# Substitutions in a minibinder against a GyrI-like protein

Our target is a GyrI-like domain-containing protein from Bacilli.

Target sequence: MEVRIEEKDAFNIVGVTKRVPIRFEGLNAEIIELAQSITASQHDTMNCLNDLYPHQVVNASFDFDDTRFEGKGELTHMIGFITAKDNPTDELKQLHVESGTWAVFPSTGPFPQTLQDIWGMIYAEWLPESDYIVTAGPEISFTQNNNSEIKYSEIWLPVKKK

Starting minibinder: GERLLVYYLPGFNSEEIKKLLENMTLEEALEYFKDKVEIEKRTTKKGRIYYKLSDKKGNVFFNIEEIPEQ

Backbone model:
Amino acid sequence: MEVRIEEKDAFNIVGVTKRVPIRFEGLNAEIIELAQSITASQHDTMNCLNDLYPHQVVNASFDFDDTRFEGKGELTHMIGFITAKDNPTDELKQLHVESGTWAVFPSTGPFPQTLQDIWGMIYAEWLPESDYIVTAGPEISFTQNNNSEIKYSEIWLPVKKK
Amino acid sequence: GERLLVYYLPGFNSEEIKKLLENMTLEEALEYFKDKVEIEKRTTKKGRIYYKLSDKKGNVFFNIEEIPEQ
């Protein structure tokens, strides 16, 4: 499992959000429903906000209930773009993310199985044995779209040294 | 207390699994799941042992690890 430690300047994520249940199974119906709810107007606005890497849509999870490691409760899921710009419309939501340290986990493999494996290994192997703890920022991922079953993805975990 | 540490991926509901495993030993949990899911024994760089449980398509359900005695 590869990992990079990166310092990132502050940024915004602008997109759509939904409070969703924490679930242990694969695809989350509420997240799929959120993705399907994006209007043409919202989509056009978000595509104008693609000034920062990865220049594509990302998934972000934040505001976890205290019971997340018991698999209970809810989290806020966001589908949006990372941007230095402010949200230009009341049709979308903005999450401000402070500058900080990130553990970045690149992967190549079938979607979504590869991402699920990496998330599991982060919390089971990497994090407990690292010099880092998770901070309050969002947990972010994206997968590059291509015409292959084998996808490039990144997971961004907000961290600080113990 | 709990005999097993169970890890869940972000965005997964674990209430049913946690209730099921509440009083199981590691051996009991592995026996219960052996014909229901794929089980992979993993060893970390520091020698910790945990088990990844997934379906046959590779969708990970959760990980389990025995809590050390004491």

Every structure here is computed, and each effect on binding is a prediction rather than a measurement.

## Y50W

We begin with Y50W, which leaves predicted binding about unchanged. The binder's Y50 sits on its third strand, lying against the target's helical A124 and E125 and hydrogen-bonding to E125. Tryptophan is also aromatic and can donate a hydrogen bond, which may explain the tolerance, although its placement is uncertain. We keep the starting design as the running best.

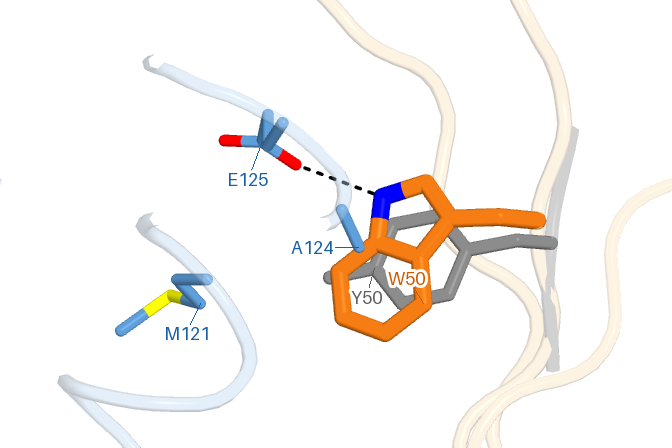
Y50W near the target's M121, A124 and E125, with the old side chain in gray, the new one in orange and target residues in blue. Here and below, any dashes link polar atoms that lie close in one sampled model; some don't hold up in repeat predictions, and the text doesn't count them.

## Y50R

At the same position, Y50R is predicted to impair binding. A positive charge beside the target's E125 sounds attractive, but the calculation finds no reliable arrangement for this complex. We can infer that a flexible, charged chain is a poor replacement for the ring.

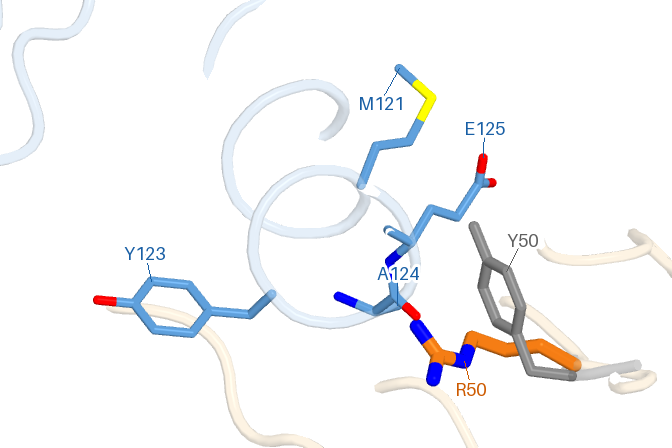
Y50R laid onto the earlier pose, with the target's M121, Y123, A124 and E125.

## G11Q/R48Y/Y50Q

The variant G11Q/R48Y/Y50Q underperforms in silico. In the running best, the binder's loop residue G11 only grazes the target's I22, R23 and F24. Its R48 does more, hydrogen-bonding to the target's A124 backbone and forming a salt bridge with E129. This variant removes both that charge and the Y50 ring, but with three substitutions and no dependable structure, we cannot assign blame.

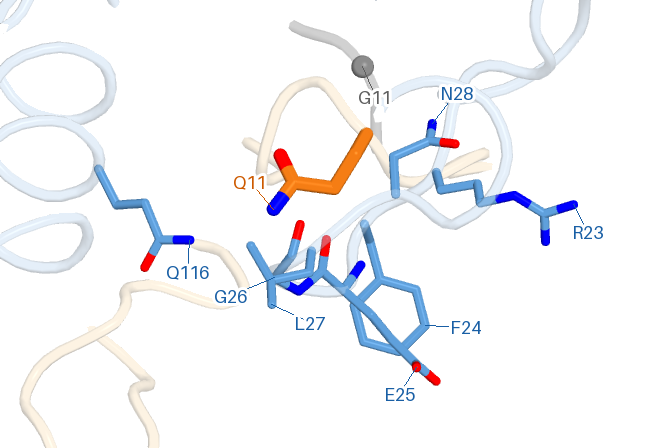
G11Q laid onto the earlier pose, near the target's R23 to N28 and Q116.

## F12M/R48T/G58E

Next, F12M/R48T/G58E is disfavored by the calculation. The binder's F12 rests on the target's R23 and F24, with a backbone hydrogen bond to R23, while G58 lightly brushes Q113 and Q116. Methionine lacks the ring, threonine cannot reproduce the R48 salt bridge, and glutamate adds bulk and charge to a loop. Any of these could matter, and the new geometry is unresolved.

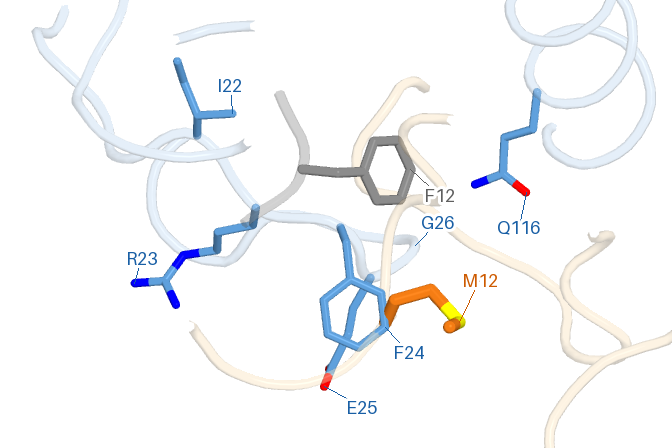
F12M laid onto the earlier pose, near the target's I22 to G26 and Q116.

## V60K

With V60K, predicted binding is improved. This binder loop position trades a faint contact with the target's F24 for an equally faint one with E25. Elsewhere, the binder's P10 takes over from F12 in packing against F24. Charge attraction or loop rearrangement might contribute, but neither is established. V60K joins the running best.

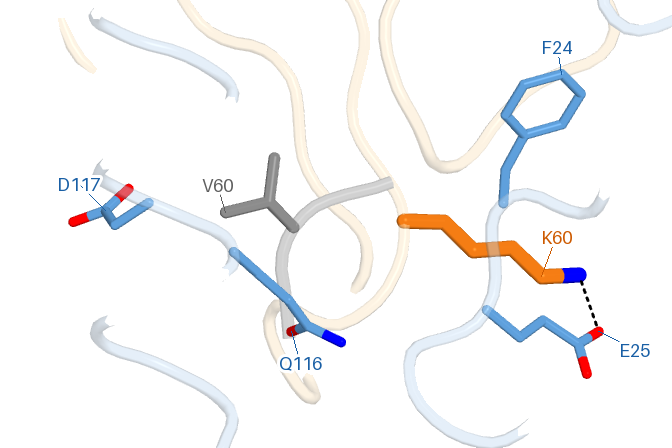
V60K with the target's F24, E25, Q116 and D117.

## L9Y/S14K/F61L

The combination L9Y/S14K/F61L is predicted to be harmful. Before the change, the binder's L9 just reaches the target's G120, F61 on the fourth strand packs against that glycine, and S14 hydrogen-bonds to the E70 backbone. Glycine leaves a surface that a ring can cover closely, and serine suits a short-range backbone bond. Losing either could be costly, as could enlarging residue 9, but no trustworthy structure emerges to tell us.

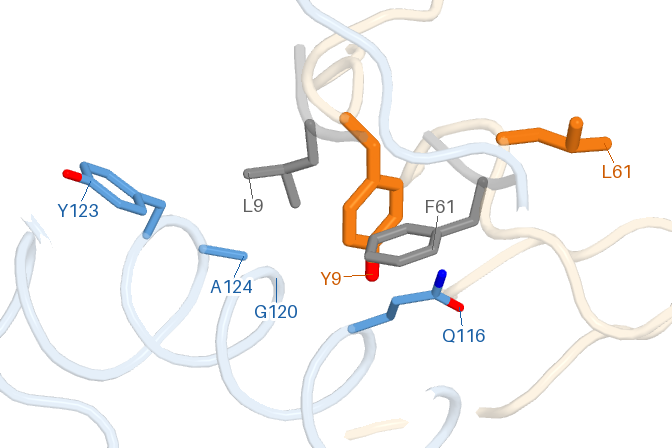
L9Y and F61L with the target's Q116, G120, Y123 and A124.

## K45N

K45N is predicted to be harmless. Lysine and asparagine alike make only glancing contact with the target's E129 from this binder loop, suggesting that the charge contributes little here. The running best retains K45.

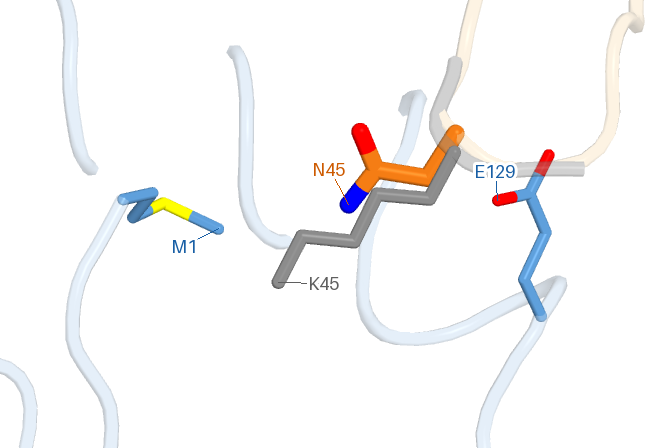
K45N with the target's M1 and E129.

## Y50W/N59Y/N63Q

For Y50W/N59Y/N63Q, predicted binding is essentially unchanged. The binder's W50 preserves the tyrosine's packing and its hydrogen bond to the target's E125, and also reaches M121. In place of marginal asparagine contacts, Y59 settles on the target's Q113 and Q63 on A124. So a design can touch more of the target without a predicted gain, and none of these substitutions is carried forward.

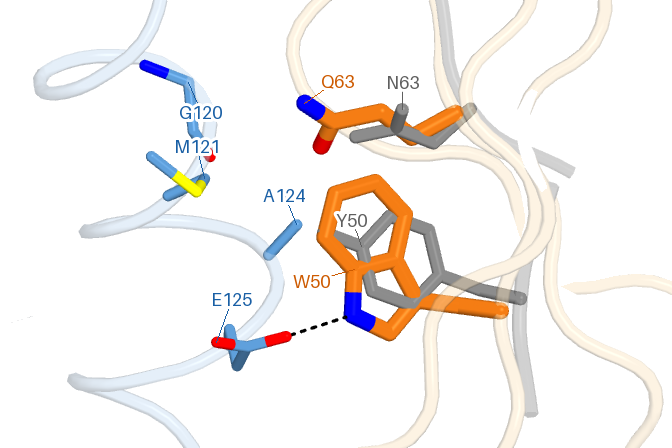
Y50W and N63Q with the target's G120, M121, A124 and E125.

## L9S/R48S/Y50L

Predicted binding is reduced by L9S/R48S/Y50L. The binder's L9 has little contact to lose, whereas R48 and Y50 together engage the target's A124, E125 and E129. Serine is short and uncharged, and leucine has neither a ring nor a side-chain hydrogen-bond donor. That pair is a plausible cause, though the substitutions are not separated and the complex is poorly defined.

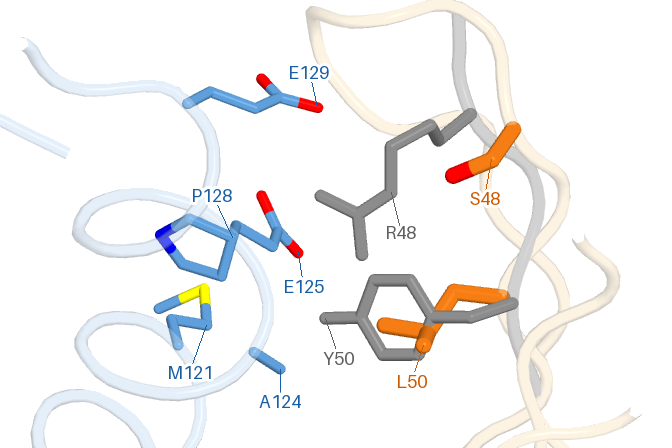
Y50L and R48S laid onto the earlier pose, with the target's M121, A124, E125, P128 and E129.

## K18R

The conservative substitution K18R outperforms the running best in silico. On the binder's first helix, lysine has no consistent target contact, while arginine just reaches the target's F69. The binder's Y8 also gains packing on G120, and its E15 no longer sits close to the like-charged target E70. Relief of that repulsion may be part of the benefit. We keep R18.

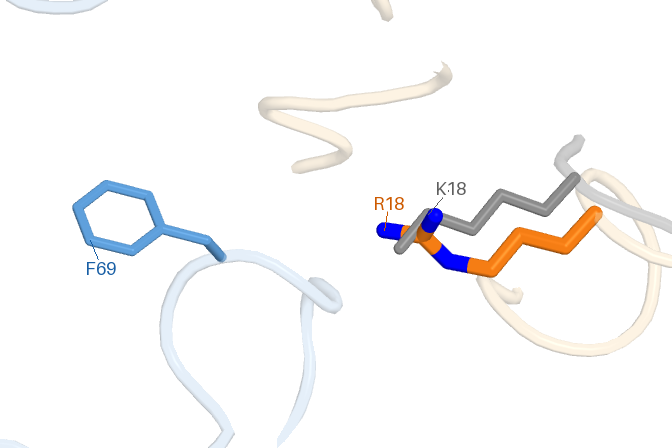
K18R with the target's F69.

## V37A

V37A is predicted to impair binding. Neither side chain at this binder loop position makes lasting contact with the target, yet the binder's Y8 loses its packing on the target's F69. Perhaps valine supports the binder's own structure; the contacts alone do not explain the result.

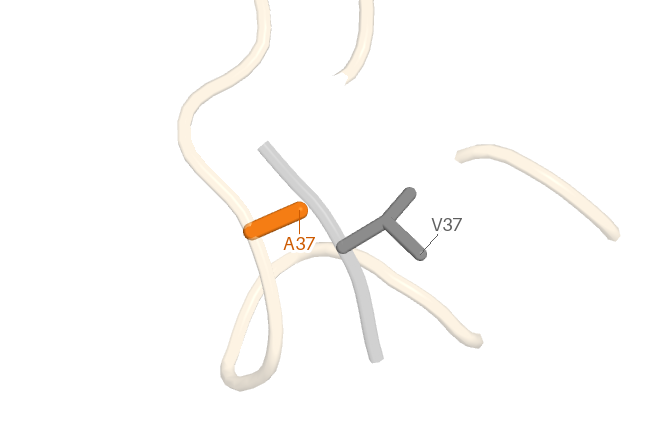
V37A, with no target residue close enough to be drawn.

## K52L

K52L is strongly disfavored by the calculation. From the third strand, the binder's K52 forms a salt bridge with the target's D117. Leucine cannot pair with that acid, and the variant has no convincing bound arrangement. Because this is a single substitution, we have good reason to infer that the charge pair matters.

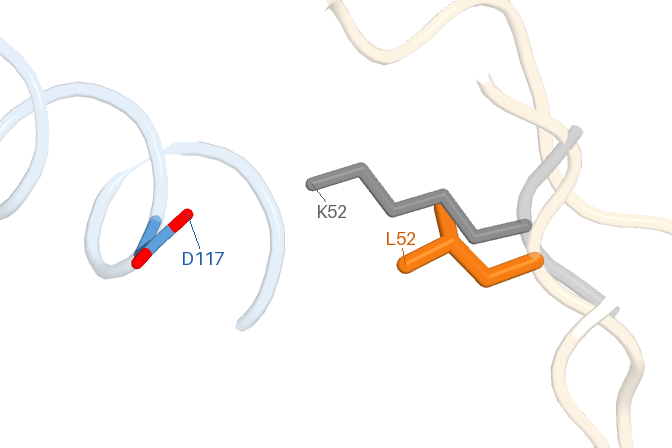
K52L with the target's D117.

## Y7H

With Y7H, predicted binding stays about the same. Both rings pack from this binder loop onto the target's A124, but the binder as a whole shifts. Its R42 leaves the target's M121 and E125 for a salt bridge with D117, P10 gains packing on Q116, N59 hydrogen-bonds to Q113, and S14 loses packing on E70. These exchanges appear to balance, and the running best keeps Y7.

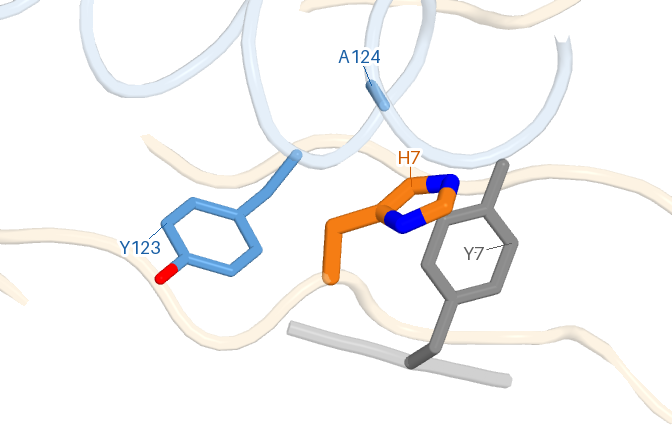
Y7H with the target's Y123 and A124.

## Y7H/L9I/K60L

Y7H/L9I/K60L is predicted to be helpful. The binder shifts, with H7 still on the target's A124. Residue 9, which by now packs on the target's E70, only skims G120 as isoleucine. Where K60 grazed the target's F24, L60 packs against Q116 and makes a backbone hydrogen bond with it.

The binder's Y8 moves from F24 and G120 to pack against and hydrogen-bond with the target's R68, while P10 moves from F24 to W119. Since Y7H alone was neutral, the gain probably involves one or both of the other substitutions. All three enter the running best.

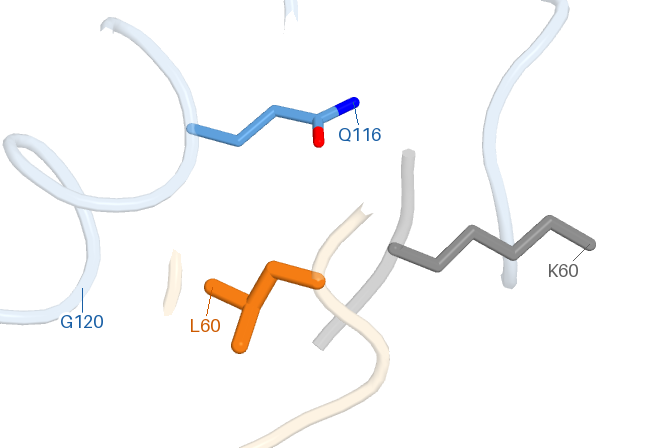
K60L, with the old binder laid onto the new pose, beside the target's Q116 and G120.

## R48E

R48E sharply reduces predicted binding. The binder's arginine donates a hydrogen bond to the target's A124 backbone and pairs with E129. Glutamate can do neither and would bring a negative charge to an acidic patch. No reliable structure confirms that repulsion, but the inference agrees with the earlier variants that lost R48.

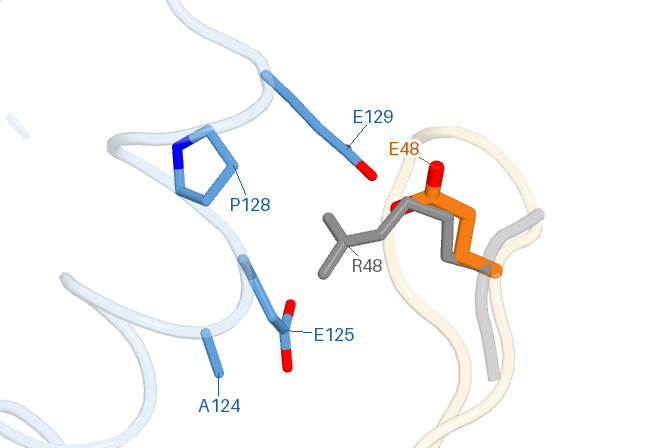
R48E laid onto the earlier pose, with the target's A124, E125, P128 and E129.

## I9V

I9V is favored by the calculation. Valine, like isoleucine, makes only slight contact with the target's G120, but the binder's N63 now packs on A124. A smaller side chain may let neighboring residues settle closer, although the direct contacts do not account for the gain. V9 is retained.

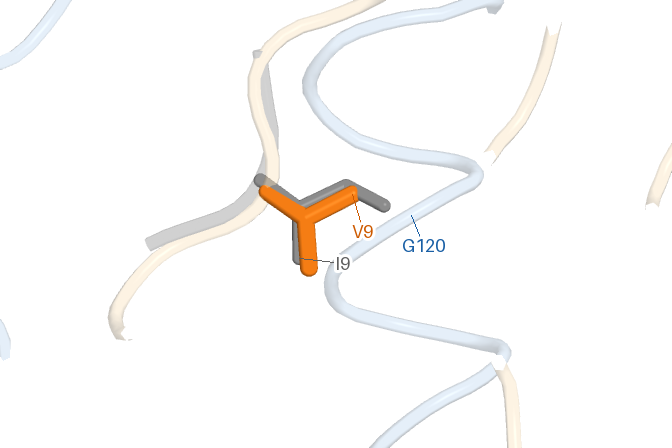
I9V with the target's G120.

## The resulting design

This variant is the best overall. It carries Y7H/L9V/K18R/V60L, has a confidently modelled interface, and far outperforms the starting design in silico.

Final minibinder: GERLLVHYVPGFNSEEIRKLLENMTLEEALEYFKDKVEIEKRTTKKGRIYYKLSDKKGNLFFNIEEIPEQ

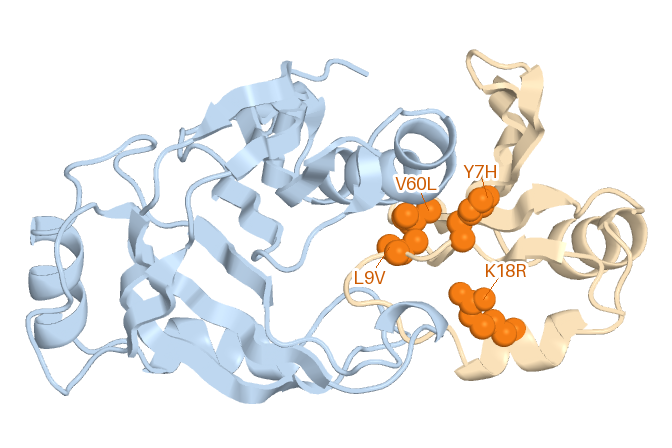
The whole final complex, with the target in pale blue, the binder in pale orange and the side chains that differ from the start as orange spheres.

## What this target wants

The predictions favor positive side chains facing the target's acidic helical surface: binder R48 against E129, and K52 against D117, which R42 also engages. Between them, position 50 suits an aromatic hydrogen-bond donor, tyrosine or tryptophan, over the target's A124 and E125.

In the modelled complex, the binder's Y8 and P10 cover the target's Y123, with Y8 also on R68 and F69 and P10 on W119. Binder residues 11 to 14 hydrogen-bond to the target's backbone at R23, E70 and G71. The calculations also favor arginine at binder position 18, near E70, and a small hydrophobic residue at 9. Leucine at 60 fits against the target's Q116, though its benefit is never isolated.

The predictions argue against reversing the charge at binder position 48, putting leucine at 52, replacing the ring at 50 with arginine, or trimming V37 to alanine, even though that valine makes no steady contact with the target.